Q: The target is a MerR family transcriptional regulator from Actinomycetes, possibly a single domain of it: MTTVYALAVPARLSLDRFARQANLHPVMVRRYVALGLLDCSRDAAGELWFSPAAVRRVARVQRLHTDLSLNYTAIGLVMDLLDRVDELESALRRSQARGHEPADPEVPGSAA

The starting nanobody, numbered sequentially along its chain, is: EVQLVESGGGLVQAGGSLRLSCVASGIIPITSILAWYRQPPGNERDWVATIVLGITFYADSVKGRFTVSRDNAKNTLYLQMNSLEPEDTATYYCWDFDRNIWGQGTLVTVSS

Co-folded model of the target and the binder:
């Protein structure tokens, strides 16, 4: 009788649901994981779980392959480098932002 | 709201060369995937070349004759076209892959 809130926010997708949403055969989903193009998590039973946000990443891989004729190995290298650059840029911005903050109340308010 | 503007097109005889430029009105991240496409008269747009992080890819029909390059300081994408053939006649477009932004195009006509 209480089904309202358990369905509001699916935190992760099974392989089959992810494959359907990404319009990609489950075999190819596993291949994308093996090639490092797609991240997933594995539970204690060995089942694979995917973020719903990764559907866009699969679409991007497919567009790179189809529209720009890149093979999957080249796509993997390019996407890894792009991810690394994004991570470094984000870390740099956070470091610069913290350096310009006038005060950090948590540091002086740290009482045991 | 970044705009891409191509220039450098014109009339050239077969065997000649042209250099196309694509200038962005705003900052294009170094991680951007940039490409050249062309649309021959009465046909669909065809992929020509891609550049990302200094890595280049080419359609078979232009490989060895065309060179894509990028000058990040000038916010400019280039296409050097050598050994031009009448089949290269097209409107050439630059394209930002992730933003899905196209330039207005520059016409290249190769006469025999």
């Amino acid at each position: 009788m209480t089904t309202v809130y358990a369905l509001a926010v699916p935190a992760r997708l099974s392989l089959d649901r992810f494959a359907r949403q990404a319009n990609l055969h489950p075999v190819m989903v596993r291949r994308y994981v093996a090639l490092g193009l797609l991240d997933c998590s594995r539970d204690a039973a060995g089942e694979l779980w995917f973020s719903p946000a990764a559907v866009r990443r699969v679409a991007r891989v497919q567009r790179l392959h189809t529209d720009l004729s890149l093979n999957y190995t080249a796509i993997g290298l390019v996407m890894d480098l792009l991810d690394r650059v994004d991570e470094l840029e984000s870390a740099l911005r956070r470091s610069q932002a913290r350096g310009h903050e006038p005060a950090d109340p948590e540091v002086p308010g740290s009482a045991a | 709201e970044v705009q891409l503007v191509e220039s450098g097109g014109g009339l050239v005889q077969a065997g000649g060369s042209l250099r196309l430029s694509c200038v962005a009105s705003g900052i294009i991240p170094i991680t951007s995937i940039l490409a050249w496409y062309r649309q021959p008269p009465g046909n669909e747009r065809d992929w020509v070349a891609t550049i990302v992080l200094g890595i280049t890819f080419y359609a078979d029909s232009v490989k060895g004759r065309f060179t894509v390059s990028r000058d990040n300081a000038k916010n400019t994408l280039y296409l050097q076209m050598n050994s031009l053939e009448p089949e290269d006649t097209a409107t050439y477009y630059c394209w930002d892959f992730d933003r899905n932004i196209w330039g207005q195009g520059t016409l290249v006509t190769v006469s025999s």

A: All structures here are computer models, and every binding effect is predicted from them rather than measured.

Q: The first candidate puts valine in place of both Ile55 and Phe57 in the nanobody's CDR2. Ile55 grazes the target's Leu81, and Phe57 rests against its Leu70 and Ala74. What is the predicted consequence for binding?

A: Greatly reduced binding, with no reliable pose. The smaller side chains may leave that hydrophobic patch poorly covered. The starting nanobody remains the best design so far.

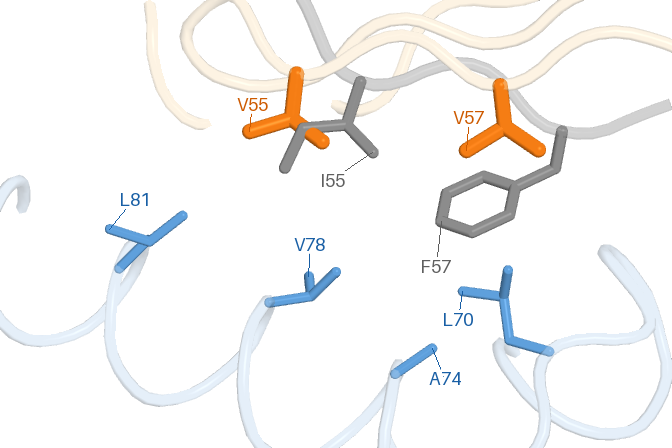
Valines in place of Ile55 and Phe57 near the target's Leu70, Ala74, Val78 and Leu81, with old side chains gray, new ones orange and target residues blue. Each close-up shows one of several predicted models, with close polar atoms joined by dashes; only those that persist from model to model count as bonds in the text.

Q: Next come lysine in place of Thr56, which has no steady contact, and glycine in place of that same Phe57. How does the prediction classify this candidate?

A: Affinity-enhancing, and both replacements carry forward. Lys56 brushes the target's Leu68, and Gly57 its Asp67 and Leu68. The nanobody shifts: in CDR1, Ile30 meets the target's Glu89, and Thr31 hydrogen-bonds to its Arg60 and Asp86. Framework Tyr37 and Trp47 lose their earlier contacts. The gain probably reflects this new seating.

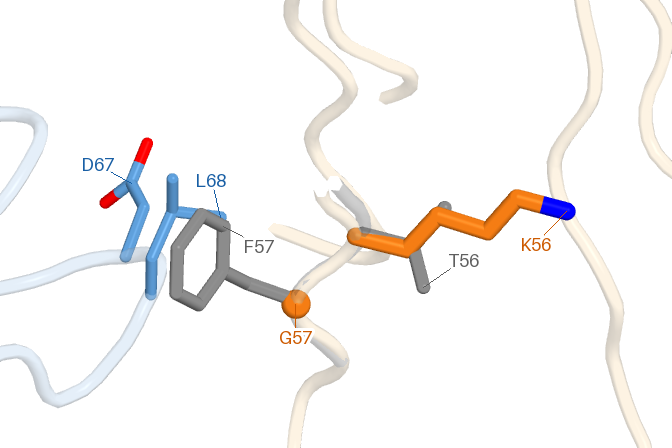
Lysine in place of Thr56 and glycine in place of Phe57 by the target's Asp67 and Leu68, with the old binder overlaid on the new pose.

Q: Should I expect serine in place of Thr50, with alanine in place of Gly57, to leave binding intact? Thr50, in CDR2, lies against the target's Asp67 and hydrogen-bonds to it.

A: Expect a change, much for the worse, and no dependable pose. Serine keeps the hydroxyl but loses a methyl that may position it, while alanine may crowd the target. Neither is kept.

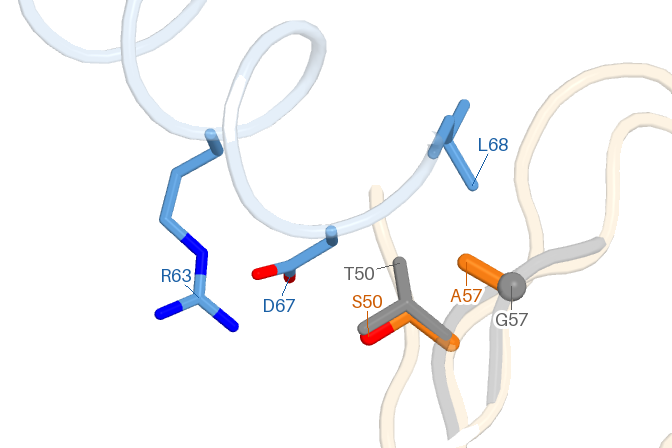
Serine in place of Thr50 and alanine in place of Gly57, overlaid on the earlier pose near the target's Arg63, Asp67 and Leu68.

Q: Will aspartate in place of Thr50 and threonine in place of Val52, which contacts the target's Leu82, strengthen predicted binding?

A: No, it is far weaker, and the model finds no convincing placement. Aspartate would face the like-charged Asp67 of the target, and threonine brings a hydroxyl to a hydrophobic contact. Both are dropped.

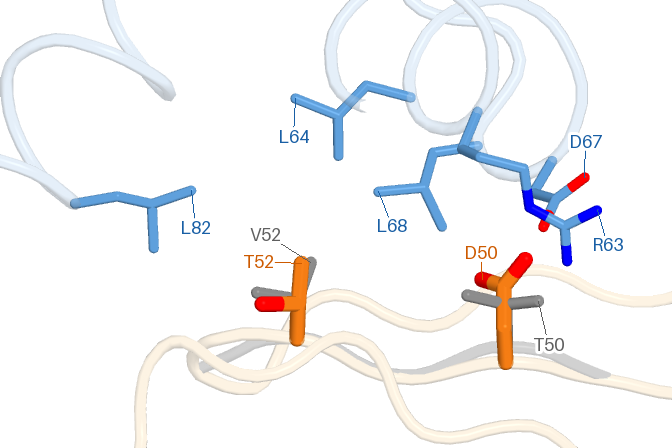
Aspartate in place of Thr50 and threonine in place of Val52, overlaid on the earlier pose by the target's Arg63, Asp67 and Leu82.

Q: In CDR1, Ile30 touches the target's Val85 and Glu89, and Ile33 its Arg60. Is alanine in place of Ile30, with phenylalanine in place of Ile33, neutral?

A: No, it's predicted to be beneficial, giving a new best design so far. Ala30 makes a backbone hydrogen bond to the target's Glu89, and Phe33 reaches its Arg60, Arg63, Leu64 and Leu82, though the nanobody's Val52 loses its contact. The ring plausibly fills space between the target's helices, but the replacements share the credit.

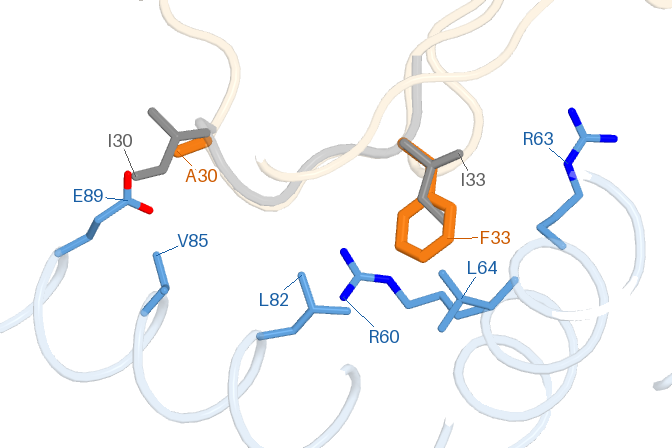
Alanine in place of Ile30 and phenylalanine in place of Ile33, with the target's Arg60, Arg63, Leu64, Leu82, Val85 and Glu89.

Q: What's the verdict on isoleucine in place of Ala30, plus valine in place of both Ile55 and Gly57? Ile55 now sits against the target's Leu68 and Val78.

A: Strongly unfavourable in the prediction, with no trustworthy pose, so nothing changes. Ile30 was tolerated before, which points suspicion at the shortened side chain at 55 or the added bulk at 57.

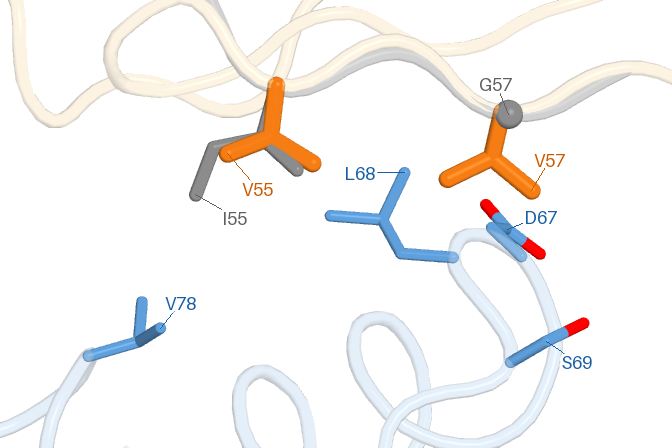
Valines in place of Ile55 and Gly57, overlaid on the earlier pose near the target's Asp67, Leu68 and Val78.

Q: Now take phenylalanine in place of Ala35, valine in place of Tyr58 and leucine in place of Phe97. Ala35 skims the target's Arg63, Tyr58 skims its Asp67, and Phe97, in CDR3, covers its Ala59 and Arg63. What is the consequence?

A: Enhanced binding is predicted, and all three carry forward. Phe35 lies against the target's Arg63, Leu97 meets its Arg56 and Ala59, and Val58 has no steady contact. Aromatic rings suit arginine's flat, charged end, so Phe35 may take over that role from Phe97.

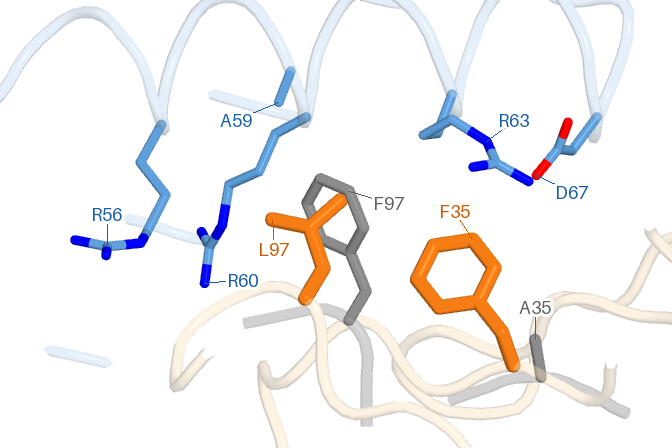
Phenylalanine in place of Ala35 and leucine in place of Phe97, with the target's Arg56, Ala59 and Arg63.

Q: How would you classify proline in place of Phe35, arginine in place of Gly57 and tyrosine in place of Trp95? Trp95, in CDR3, only just reaches the target's Arg63.

A: Sharply affinity-reducing by prediction, with the pose unresolved. Proline removes the ring beside the target's Arg63 and may distort the nanobody's strand, while arginine may not fit at 57. None is retained.

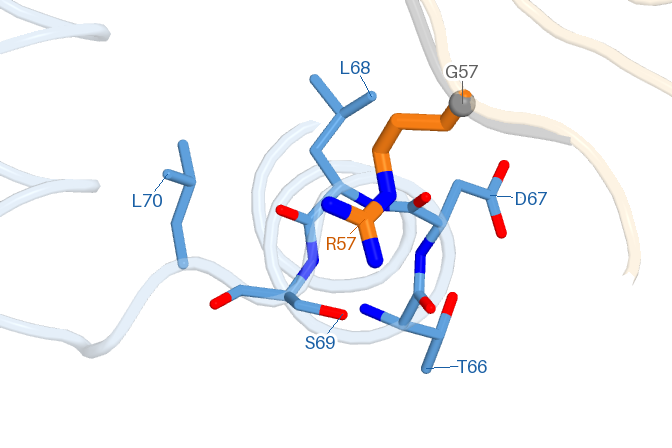
Arginine in place of Gly57, overlaid on the earlier pose beside the target's Thr66 to Leu70.

Q: Should I expect any change from lysine in place of Thr50, arginine in place of Gly57 and tyrosine in place of Asp98? Asp98, in CDR3, forms a salt bridge with the target's Arg60, and contacts its Arg56 with a backbone hydrogen bond.

A: Expect much weaker binding and no settled pose, so this is set aside. Positive charges near the target's Asp67 sound attractive, but these long side chains may lack room, and tyrosine cannot form the salt bridge.

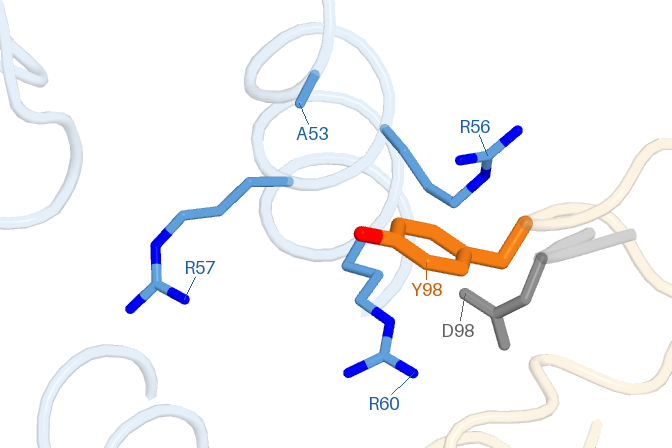
Tyrosine in place of Asp98, overlaid on the earlier pose near the target's Arg56 and Arg60.

Q: Will valine in place of Thr31, alanine in place of Ile55 and glutamate in place of Leu97 engage the target more strongly? Thr31 hydrogen-bonds to the target's Arg60 and Asp86 and touches its Leu82 and Val85. Ile55 contacts its Leu68.

A: No, far less strongly in the model, and the candidate is dropped. Glu97 gains salt bridges to the target's Arg60 and Arg63, and Ala55 still reaches its Leu68, but Val31 loses both hydrogen bonds. The nanobody's Tyr37 also loses its bond to Arg63, and Leu53 its contact with Leu82. The new charge pairs apparently cannot compensate.

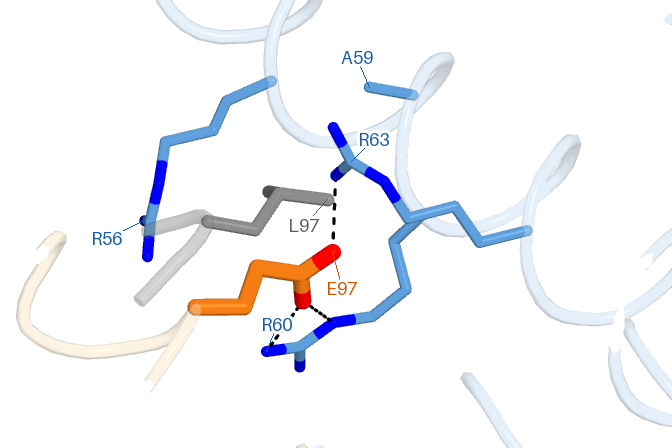
Glutamate in place of Leu97, with the target's Arg56, Ala59, Arg60 and Arg63.

Q: Is glycine in place of Ala30, now only lightly touching the target's Glu89, neutral when paired with serine in place of Leu97?

A: No, it's predicted to be very detrimental, with no credible pose. Glycine may loosen CDR1, and serine offers little surface to the target's Arg56 and Ala59. Both are discarded.

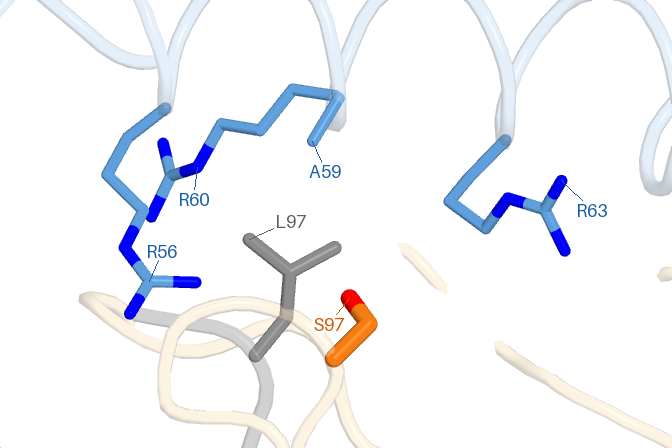
Serine in place of Leu97 near the target's Arg56, Ala59, Arg60 and Arg63.

Q: What's the verdict on aspartate in place of Phe33, threonine in place of Lys56 and isoleucine in place of Asp98? Phe33 contacts the target's Arg60, Leu64 and Leu82, Lys56 brushes its Leu68, and Asp98 pairs with its Arg60.

A: Unfavourable: predicted binding falls steeply, and the placement is uncertain. Putting a charge beside two leucines while removing a salt bridge probably costs on both sides. The best design so far stands.

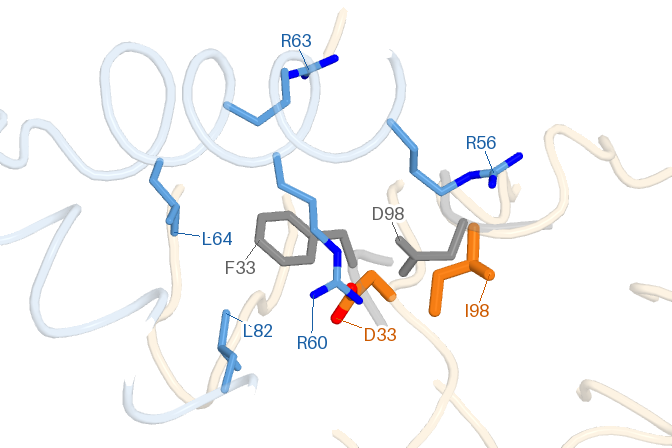
Aspartate in place of Phe33 and isoleucine in place of Asp98, overlaid on the earlier pose by the target's Arg56, Arg60, Leu64 and Leu82.

Q: What follows from valine in place of Ile55, isoleucine in place of Leu97 and threonine in place of Asp98? The old residues meet the target's Leu68, its Arg56 and Ala59, and its Arg56 and Arg60, respectively.

A: Greatly reduced predicted binding, without a reliable pose, so none stays. The first two look conservative, but they alter reach and shape, and threonine lacks the charge that likely anchors CDR3.

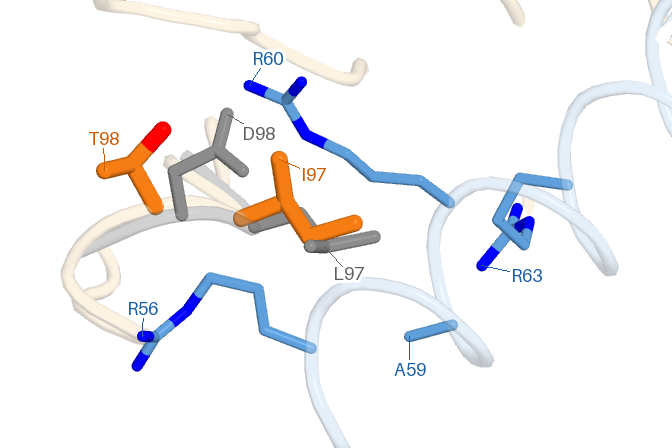
Isoleucine in place of Leu97 and threonine in place of Asp98, overlaid on the earlier pose near the target's Arg56, Ala59 and Arg60.

Q: Classify isoleucine in place of Ala30, alanine in place of Phe35 and phenylalanine in place of Leu97. These revert the residues beside the target's Glu89, Arg63, and Arg56 and Ala59.

A: Affinity-reducing in the prediction, though less drastically, and not kept. Ile30 touches the target's Val85 and bonds to its Glu89 through the backbone. Phe97 returns to its Ala59 and Arg63, which Ala35 hardly reaches. This suggests the ring serves better at 35, with leucine at 97.

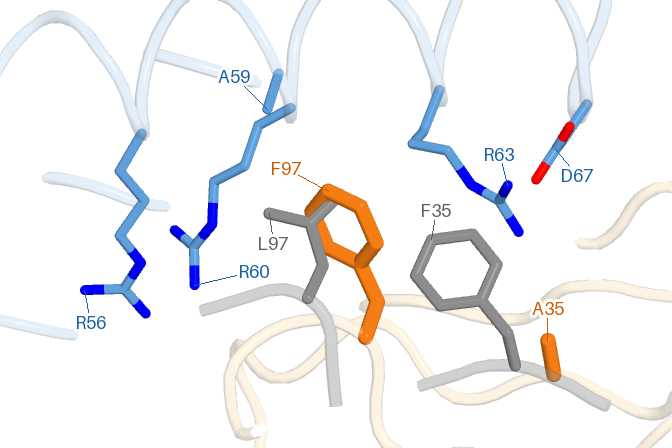
Alanine in place of Phe35 and phenylalanine in place of Leu97, with the target's Arg56, Ala59 and Arg63.

Q: Should I expect binding to stay intact with isoleucine in place of Ala30 and leucine in place of both Thr31 and Val52? Ala30 skims the target's Glu89, Thr31 bonds to its Arg60 and Asp86, and Val52 again contacts its Leu82.

A: Expect a large change for the worse, so these are dropped. The pose shifts: Ile30 has no steady partner, Leu31 keeps only the target's Val85, and Leu52 grazes its Leu64, Leu68 and Val78. The nanobody's Phe33 and Leu53 leave Leu82, and Leu97 leaves Arg56. Added bulk and lost hydrogen bonds seem to unseat it.

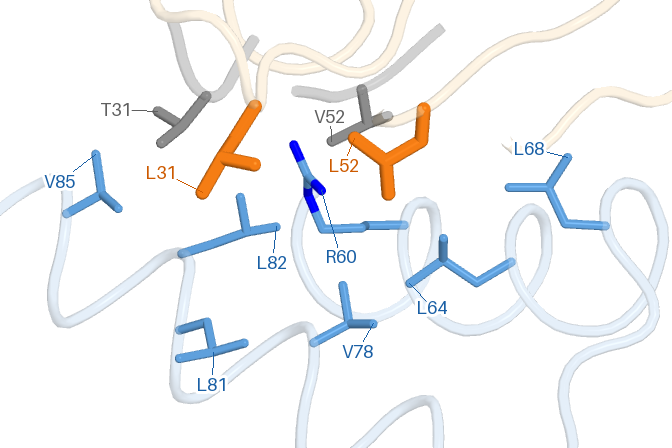
Leucines in place of Thr31 and Val52, with the target's Arg60, Leu64, Leu68, Val78, Leu82 and Val85.

Q: Will asparagine in place of Pro29, which has no steady contact, and tryptophan in place of Phe33, lodged among the target's Arg60, Leu64 and Leu82, tighten binding?

A: No, it is predicted to be far weaker, with no clear pose. Tryptophan may be too large, or CDR1 may need proline's rigidity. Neither carries forward.

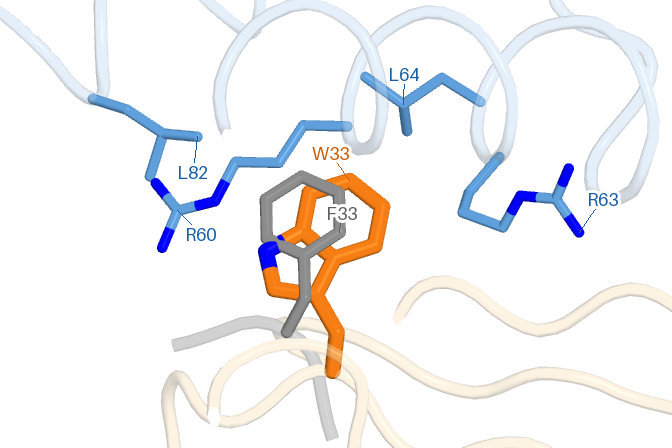
Tryptophan in place of Phe33 near the target's Arg60, Arg63, Leu64 and Leu82.

Q: Is asparagine in place of both Ser32 and Thr50 neutral? Ser32 grazes the target's Arg60, and Thr50 bonds to its Asp67.

A: No, it's modelled as highly detrimental, with no dependable pose, and is dropped. Asparagine can also donate hydrogen bonds, so the loss has no obvious explanation, though threonine's shape may matter.

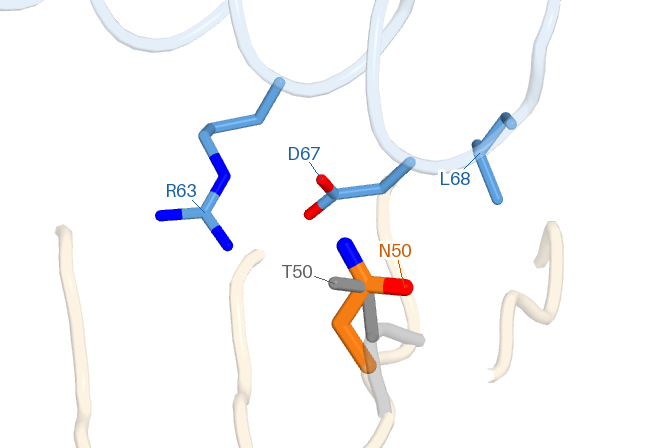
Asparagine in place of Thr50, overlaid on the earlier pose by the target's Arg63, Asp67 and Leu68.

Q: Which design is best overall?

A: The seventh candidate, carrying Ala30, Phe33, Phe35, Lys56, Gly57, Val58 and Leu97. Its modelled interface is confident, and its predicted binding is far better than at the start. Its sequence is: EVQLVESGGGLVQAGGSLRLSCVASGIIPATSFLFWYRQPPGNERDWVATIVLGIKGVADSVKGRFTVSRDNAKNTLYLQMNSLEPEDTATYYCWDLDRNIWGQGTLVTVSS

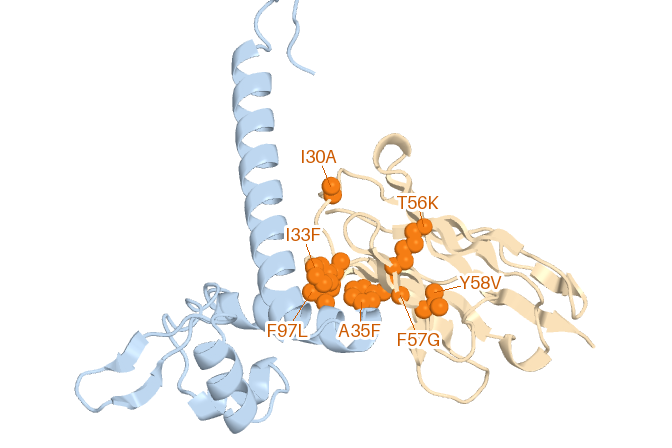
The final complex, with the target pale blue, the binder pale orange and side chains that differ from the start as orange spheres.

Q: What does this target want from a binder?

A: The predictions favor hydrophobic cover on its helices, combined with well-placed polar partners. The nanobody's Phe33 spans the target's Arg60, Leu64 and Leu82, while Val52 and Leu53 also cover Leu82, and Ile55 covers Leu68. The target's Arg63 takes a ring from Phe35 and a hydrogen bond from Tyr37. Its Asp86 bonds to the small, polar Thr31, and its Asp67 to Thr50 and Trp47. In CDR3, Leu97 fits against the target's Arg56 and Ala59, and acidic Asp98 pairs with its Arg60.

Replacements always came in groups, so single-position lessons are inferences. Still, the predictions favor keeping glycine at 57 in this pose, and disfavor replacing Thr31 or Thr50, shortening Ile55, removing the charge at 98, or putting a charged or larger side chain at 33.